The target is the Mrr-like N-terminal domain of a bacterial restriction system protein, and the binder is a nanobody. All structures and outcomes here are computational predictions; no experimental measurements were used.

Target sequence: MTRYDLPDILYKAIKDMGGQTNIIDVCKYVWEKYKTDLQHSGDLFYSWQYDIRWAATELRKSGRMKAAEISPRGIWEIV

Starting nanobody: DVQLVESGGGLVQPGGSLRLSCAASESLSDFILVAWYRQGPGEQRELVAVIAYDGTTKYADSVKGRFTISRDNAKNMVYLLMSNLRPEDTAVYYCNRNAFSPWGQGTQVTVSS

The predicted pose of the binder on its target:
Amino acid sequence: MTRYDLPDILYKAIKDMGGQTNIIDVCKYVWEKYKTDLQHSGDLFYSWQYDIRWAATELRKSGRMKAAEISPRGIWEIV
Amino acid sequence: DVQLVESGGGLVQPGGSLRLSCAASESLSDFILVAWYRQGPGEQRELVAVIAYDGTTKYADSVKGRFTISRDNAKNMVYLLMSNLRPEDTAVYYCNRNAFSPWGQGTQVTVSS
């Protein structure tokens, strides 16, 4: 698994959680579902929480996630 | 702001044991990973052990079988039990939230005969 897998993973995680969630809960969801893959992904194991914030930016650029100023503080929402 | 405070270091003979404590000022349940690092004289800071909120652990090869990381989310504590200590384990030990948080002051462990 690489950082470039994270945008689709993040989108699906938010969708599975009802289309909106707080950042901490989505990170726990991603850890619980992908922890085996993360443990075998080299440096991504340590950086993935940082990289998932980049993945949110990518989803916003592509129009799949609401802009940060639209969503409540600390909440990520898909379109 | 969450602060992590290290304690439990000291001077110990080779083969001895110490337990380090990492206390958080707020809930640790919001932290996916908490890790112990160490920095020896003239060395770069290196990862020693990691524990996830679900109890999943990972250890550096140099400490496998000698060190045990554990976590008590109800008490907001992470521990590092160090056994069979060697002079090369001498370092300042730090706990941190996945290496991107500010570092604490650390706790000195000195293993010397």

The site lies on target helices and includes I24, C27, K28, W31, K35, Q39, F45, Y46, W48, Q49 and Y50. It is a largely aromatic and greasy surface, with lysines and polar residues among the rings. The nanobody faces it mainly with its three variable loops, CDR1, CDR2 and CDR3. Each round compares a variant with the parent, the best design so far. At the outset the parent is the starting nanobody, which the model cannot place on the target with any confidence.

## Round 1: position 30

Q: In CDR1, would the D30→G variant be a stronger or a weaker candidate for binding the target?

A: Neither, by prediction; it seems equivalent, and the parent keeps D30. With no reliable placement of the parent, there are no old contacts to compare. In the variant's model, G30 only grazes target I24. Glycine has no side chain to offer, so a faint contact is unsurprising.

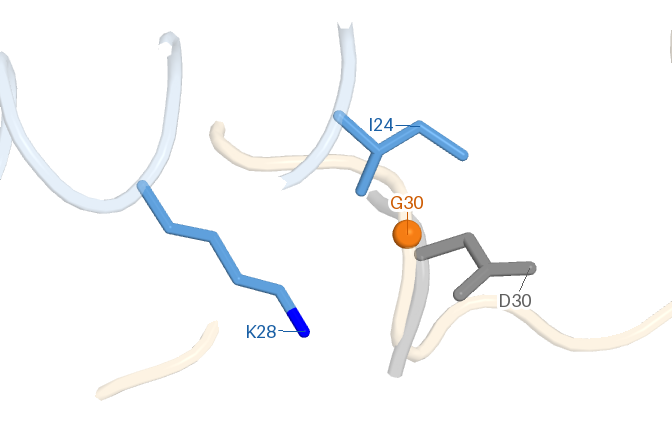
D30→G near target residues I24 and K28, with the old side chain in gray, the new one in orange and the target's residues in blue. Each close-up shows one of several predicted models, with close polar atoms joined by dashes; the discussion ignores those that don't recur across predictions.

## Round 2: position 33

Q: We need a binder at least as good as the parent. Does L33→F, also in CDR1, clear that bar?

A: Yes, and it is predicted to surpass it. The binder's F33 now rests against target W31 and F45, whereas L33 had no dependable contacts to read. A likely reason is that a flat aromatic ring suits a patch built from aromatic rings. F33 joins the parent.

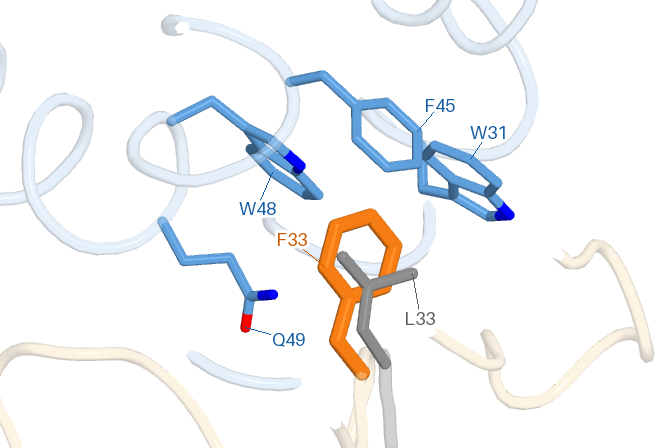
L33→F beside target residues W31, F45, W48 and Q49.

## Round 3: positions 53 and 58

Q: Does Y53→E/K58→F, a double mutation in CDR2, reduce the binder's affinity for the target?

A: Yes, the prediction is a large reduction, so the parent keeps Y53 and K58. In the parent, Y53 touches target K28, W31 and E32 and hydrogen-bonds to E32, while K58 lies against F45 and Y46. The variant has no reliable placement, so all of this is lost. E53 would bring a negative charge near the target's own E32, which may hurt, but the pair cannot show which mutation does the damage.

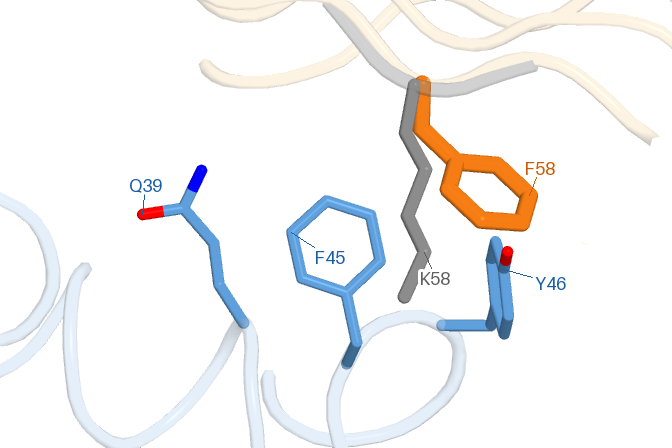
K58→F, laid onto the parent's pose, with target residues Q39, F45 and Y46.

## Round 4: position 56

Q: Relative to the parent, is the T56→A variant, changed in CDR2, a tighter or a looser binder of the target?

A: Looser, according to the model, so T56 stays. The parent's threonine sits against target W31. Alanine is smaller and has less to press on that ring, which may be why the predicted placement becomes unreliable.

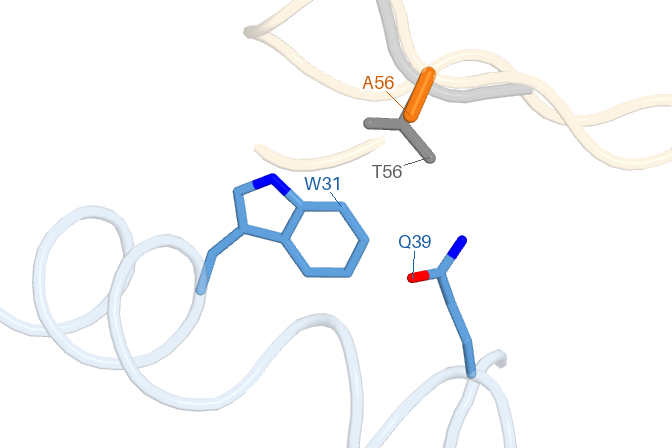
T56→A, laid onto the parent's pose, with target residues W31 and Q39.

## Round 5: positions 32 and 33

Q: Should the I32→V/F33→L variant, with two neighboring CDR1 mutations, be considered a downgrade from the parent?

A: Yes, a predicted downgrade, and neither mutation is kept. I32 reaches target C27, K28, W31, W48 and Q49, and F33 covers W31 and F45. Neither replacement has a dependable contact. Both side chains are smaller than the ones they replace, which may leave the site less well filled. F33→L reverses the round 2 change, so a loss is in keeping with that result, but the share due to I32→V remains unknown.

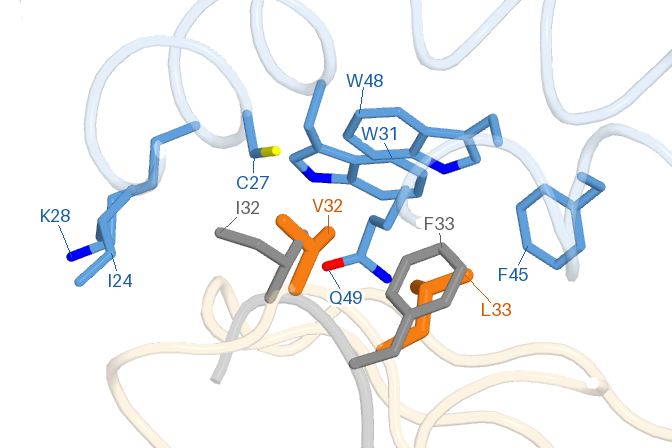
I32→V and F33→L near target residues I24, C27, K28, W31, F45, W48 and Q49.

## Round 6: positions 33 and 50

Q: Does the F33→M/V50→Y variant, changed in CDR1 and CDR2, hold on to the target more tightly?

A: Seemingly not; its predicted grip loosens greatly, and F33 and V50 remain. The parent's F33 meets target W31 and F45, while V50 meets F45 and Y46. The variant loses its reliable placement. Methionine is greasy but has no ring, and tyrosine is much bulkier than valine; either change could be at fault.

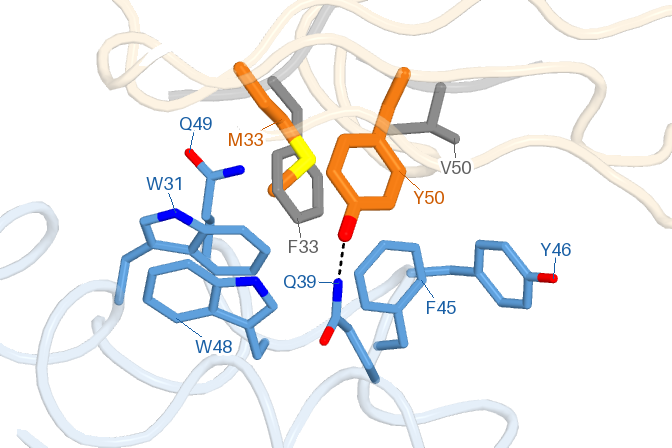
F33→M and V50→Y near target residues W31, Q39, F45, Y46, W48 and Q49.

## Round 7: position 58

Q: Would the K58→R variant, altered in CDR2, be a stronger or a weaker candidate for binding the target?

A: Weaker, the model suggests, so K58 stays. The lysine lies along target F45 and Y46, and the arginine variant has no trustworthy placement. Both side chains are positively charged, so charge alone does not account for the loss. Arginine's larger head group may fit less well, though the contacts cannot confirm it.

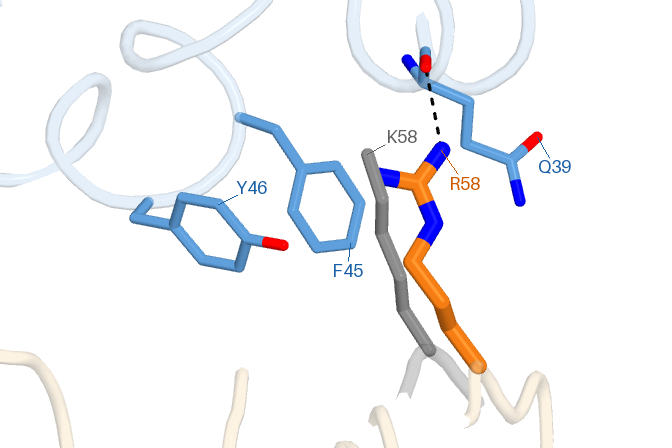
K58→R near target residues Q39, F45 and Y46.

## Round 8: position 98

Q: The bar is again a binder at least as good as the parent. Does N98→M, in CDR3, clear it?

A: Yes, and it is predicted to surpass it. N98 has no lasting contact with the target, whereas M98 settles against Y46. Nearby, the binder's A99 now touches Q49, and F100 touches R53 and makes a backbone hydrogen bond to Y50. Swapping a polar side chain for a greasy one plausibly suits an aromatic neighbor. M98 joins F33 in the parent.

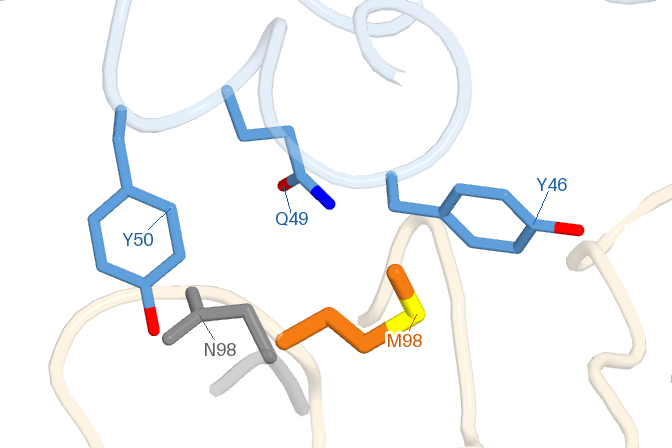
N98→M near target residues Y46, Q49 and Y50.

## Round 9: positions 56 and 100

Q: Does T56→I/F100→S, which pairs a CDR2 mutation with a CDR3 one, reduce the binder's affinity for the target?

A: No, the prediction leaves it about as it is, and the parent is unchanged. I56 keeps the contact with target W31 and adds K35 and Q39. S100 gives up R53 and the backbone hydrogen bond to Y50, keeping only a faint touch on Y50, and A99 loses Q49. Gains from the larger side chain at 56 may offset losses in CDR3, but the pair does not separate them.

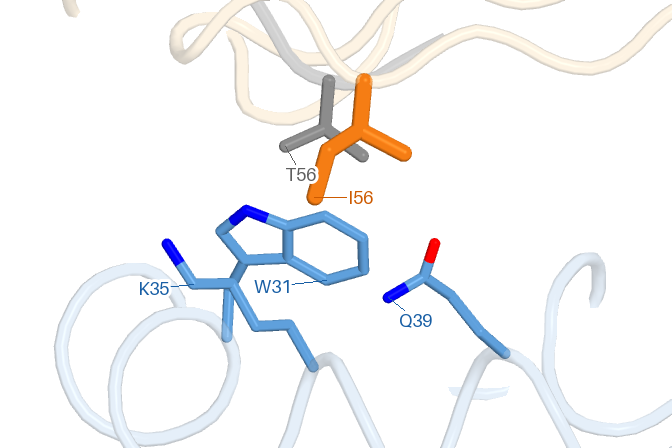
T56→I near target residues W31, K35 and Q39.

## Round 10: position 56

Q: Relative to the parent, is the T56→Y variant a tighter or a looser binder of the target?

A: Neither; predicted affinity matches the parent's, which keeps T56 for now. Y56 still meets target W31 and also reaches Q39 and F45, as a larger aromatic side chain can. D30 gains a contact with I24, while F100 loses its backbone hydrogen bond to Y50. The wider contact does not translate into a better ranking.

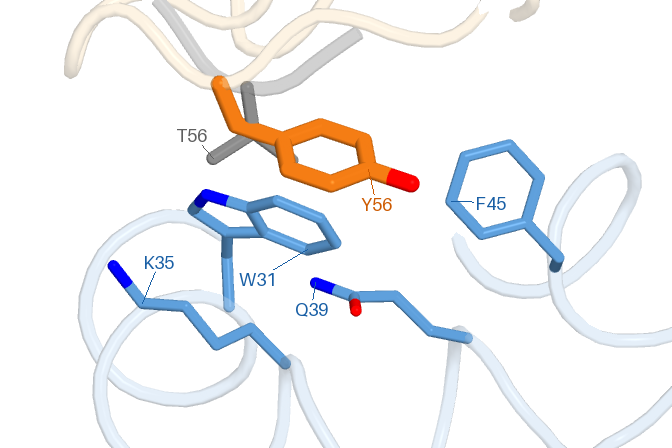
T56→Y near target residues W31, K35, Q39 and F45.

## Round 11: positions 53 and 56

Q: Should the Y53→I/T56→Y variant, with both mutations in CDR2, be considered a downgrade from the parent?

A: No, a predicted upgrade, and both mutations enter the parent. Y56 makes the same contacts as in round 10, where it changed little on its own. That points to Y53→I as the source of the gain, at least alongside Y56. Yet I53 touches only target K28, giving up W31, E32 and the hydrogen bond to E32, so the contacts do not explain the improvement.

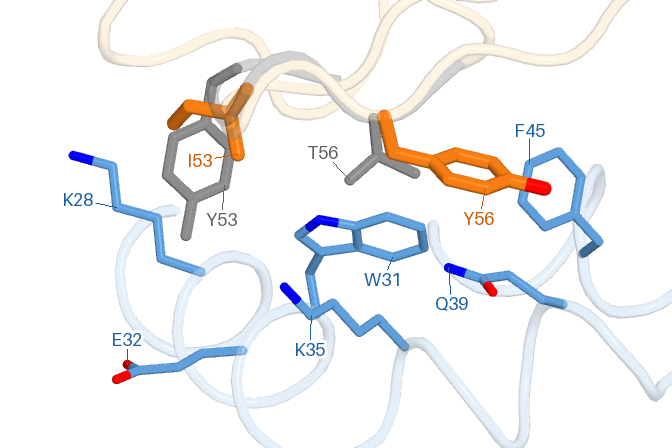
Y53→I and T56→Y near target residues K28, W31, E32, K35, Q39 and F45.

## Round 12: positions 100 and 101

Q: Does the F100→G/S101→D variant, changed at two neighboring CDR3 positions, hold on to the target more tightly?

A: Seemingly yes, by prediction, and G100 and D101 join the parent. G100 only brushes target Y50, where F100 had touched Y50 and R53; position 101 has no lasting contact before or after. The gains come from neighbors: R97 makes a backbone hydrogen bond to Q49, and M98 adds F45. K58 loses Y46, and A99 loses a backbone hydrogen bond to Y50. Removing the bulky F100 side chain may let the loop resettle, but the two mutations are not separated.

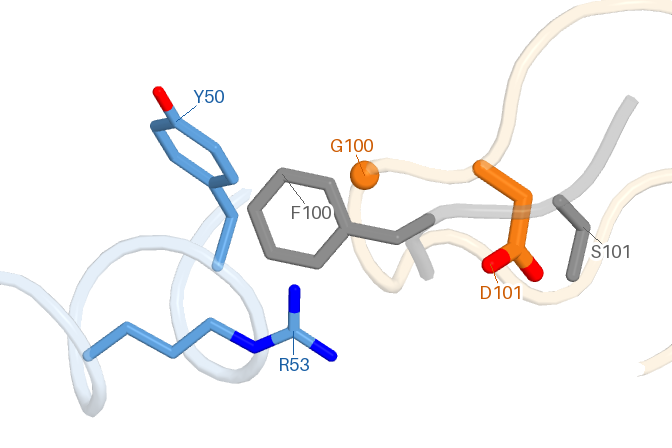
F100→G and S101→D near target residues Y50 and R53.

## Round 13: positions 33 and 53

Q: Would the F33→P/I53→E variant, mutated in CDR1 and CDR2, be a stronger or a weaker candidate for binding the target?

A: Much weaker, the model predicts, so F33 and I53 stay. F33 now spans target W31, F45 and W48, and I53 rests on K28. The variant loses its dependable placement. Proline lacks the aromatic ring that covers those three residues, a likely part of the loss, though the effect of E53 cannot be separated.

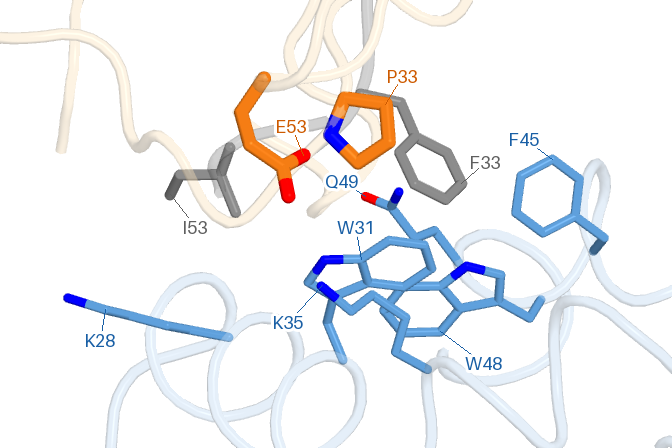
F33→P and I53→E near target residues K28, W31, K35, F45, W48 and Q49.

## Round 14: positions 30 and 98

Q: Does D30→E/M98→I, one mutation in CDR1 and one in CDR3, give a binder at least as good as the parent?

A: No, it is predicted to fall short, and D30 and M98 are retained. E30 keeps target I24 but loses D30's salt bridge with K28. I98 keeps Y46 but loses F45 and the backbone hydrogen bond to Q49. Contacts from I53, R97 and A99 disappear as well. Glutamate carries the same charge as aspartate, so its extra length may matter, but the pair leaves the cause open.

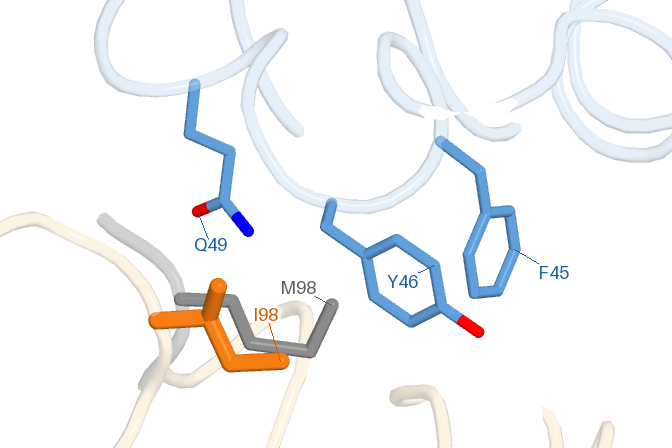
M98→I near target residues F45, Y46 and Q49.

## Round 15: position 33

Q: Does F33→W reduce the binder's affinity for the target?

A: Yes, the predicted reduction is large, and F33 stays. W33 touches target Y46 instead of W31, F45 and W48. I53 also loses K28, R97 its backbone hydrogen bond to Q49, and M98 its contact with F45. Tryptophan is aromatic too, so its greater bulk is the likelier problem.

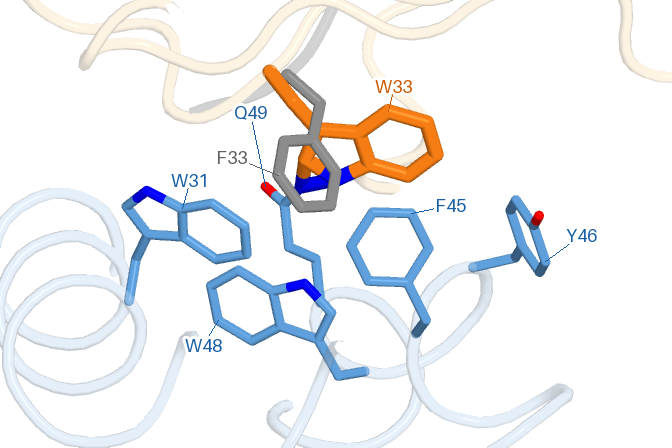
F33→W near target residues W31, F45, Y46, W48 and Q49.

## Round 16: position 33

Q: Relative to the parent, is the F33→I variant a tighter or a looser binder of the target?

A: Much looser, in the model's estimate, so F33 remains. I33 still meets target W31 and W48 but not F45. V50 picks up F45 and Y46, and A99 gains a backbone hydrogen bond to R53. Against that, D30 loses its salt bridge with K28, I32 loses Q49 and I53 loses K28. Isoleucine is greasy but not aromatic, which may be why it cannot stand in for phenylalanine.

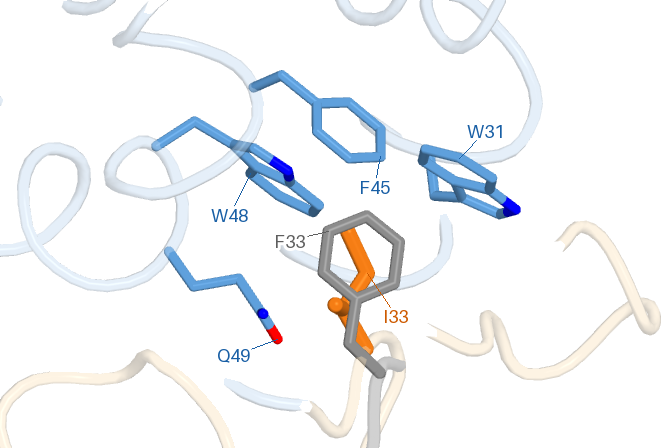
F33→I near target residues W31, F45, W48 and Q49.

## Round 17: position 100

Q: Should the G100→Q variant, altered in CDR3, be considered a downgrade from the parent?

A: Yes, a predicted downgrade, so G100 stays. Q100 gains no lasting contact of its own. S29 adds a backbone hydrogen bond to target K28 and K58 regains Y46, but R97 loses its backbone hydrogen bond to Q49, M98 loses F45 and A99 loses Q49. The added side chain may disturb how the loop sits.

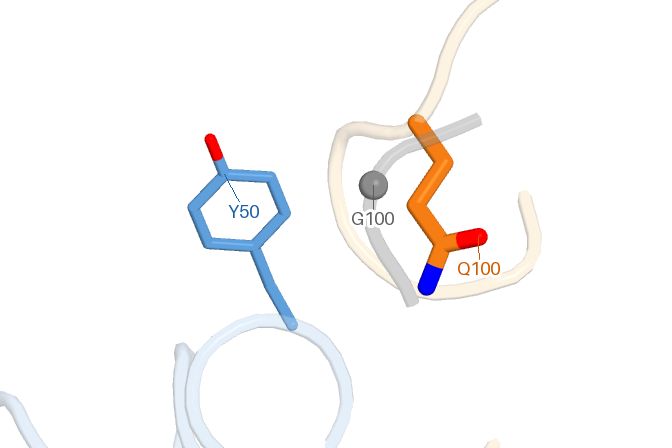
G100→Q near target residue Y50.

## The design that remains

The best design is the parent from round 12. It carries L33→F, Y53→I, T56→Y, N98→M, F100→G and S101→D, and is predicted to be far better than the starting nanobody, with a confidently modelled interface.

Final nanobody: DVQLVESGGGLVQPGGSLRLSCAASESLSDFIFVAWYRQGPGEQRELVAVIAIDGYTKYADSVKGRFTISRDNAKNMVYLLMSNLRPEDTAVYYCNRMAGDPWGQGTQVTVSS

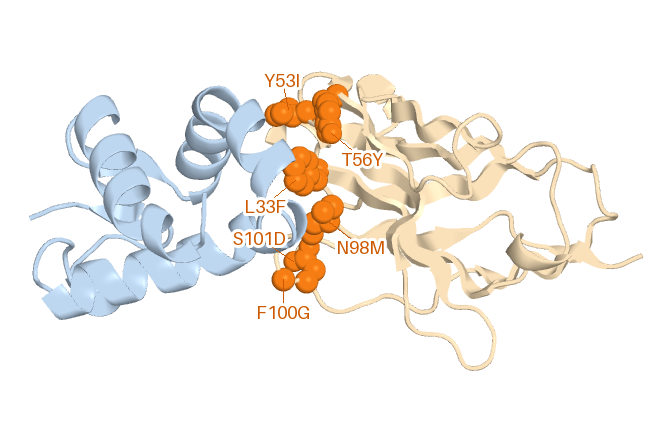
The whole final complex, with the target in pale blue, the binder in pale orange and the side chains that differ from the start as orange spheres.

## What this target wants from a binder

The predictions favor a greasy, aromatic center. Position 33 matters most clearly: phenylalanine beats leucine, isoleucine and tryptophan in single mutations, and methionine and proline appear only in losing pairs. Beside it, I32 has broad contacts, but its one test came with F33→L.

In CDR2, position 56 needs more than alanine; tyrosine works well, though alone it only equals threonine. Isoleucine at 53 looks favorable next to Y56, while glutamate there appears only in poor pairs. Keep lysine at 58, since arginine is predicted to be worse. V50 is best left alone, with the caution that V50→Y was tested only with F33→M. D54, never varied, hydrogen-bonds to target W31 and forms a salt bridge with K35.

In CDR3, methionine at 98 is favored over asparagine, and probably over isoleucine. Glycine at 100 is favored over glutamine, and its advantage over phenylalanine was seen only together with D101. In CDR1, D30 pairs with target K28, but the evidence for keeping it is thin: glycine matched it in the starting design, and glutamate was tested only alongside M98→I.

Above all, avoid shrinking, overfilling or removing the ring at 33, and don't judge a mutation by its contact count alone.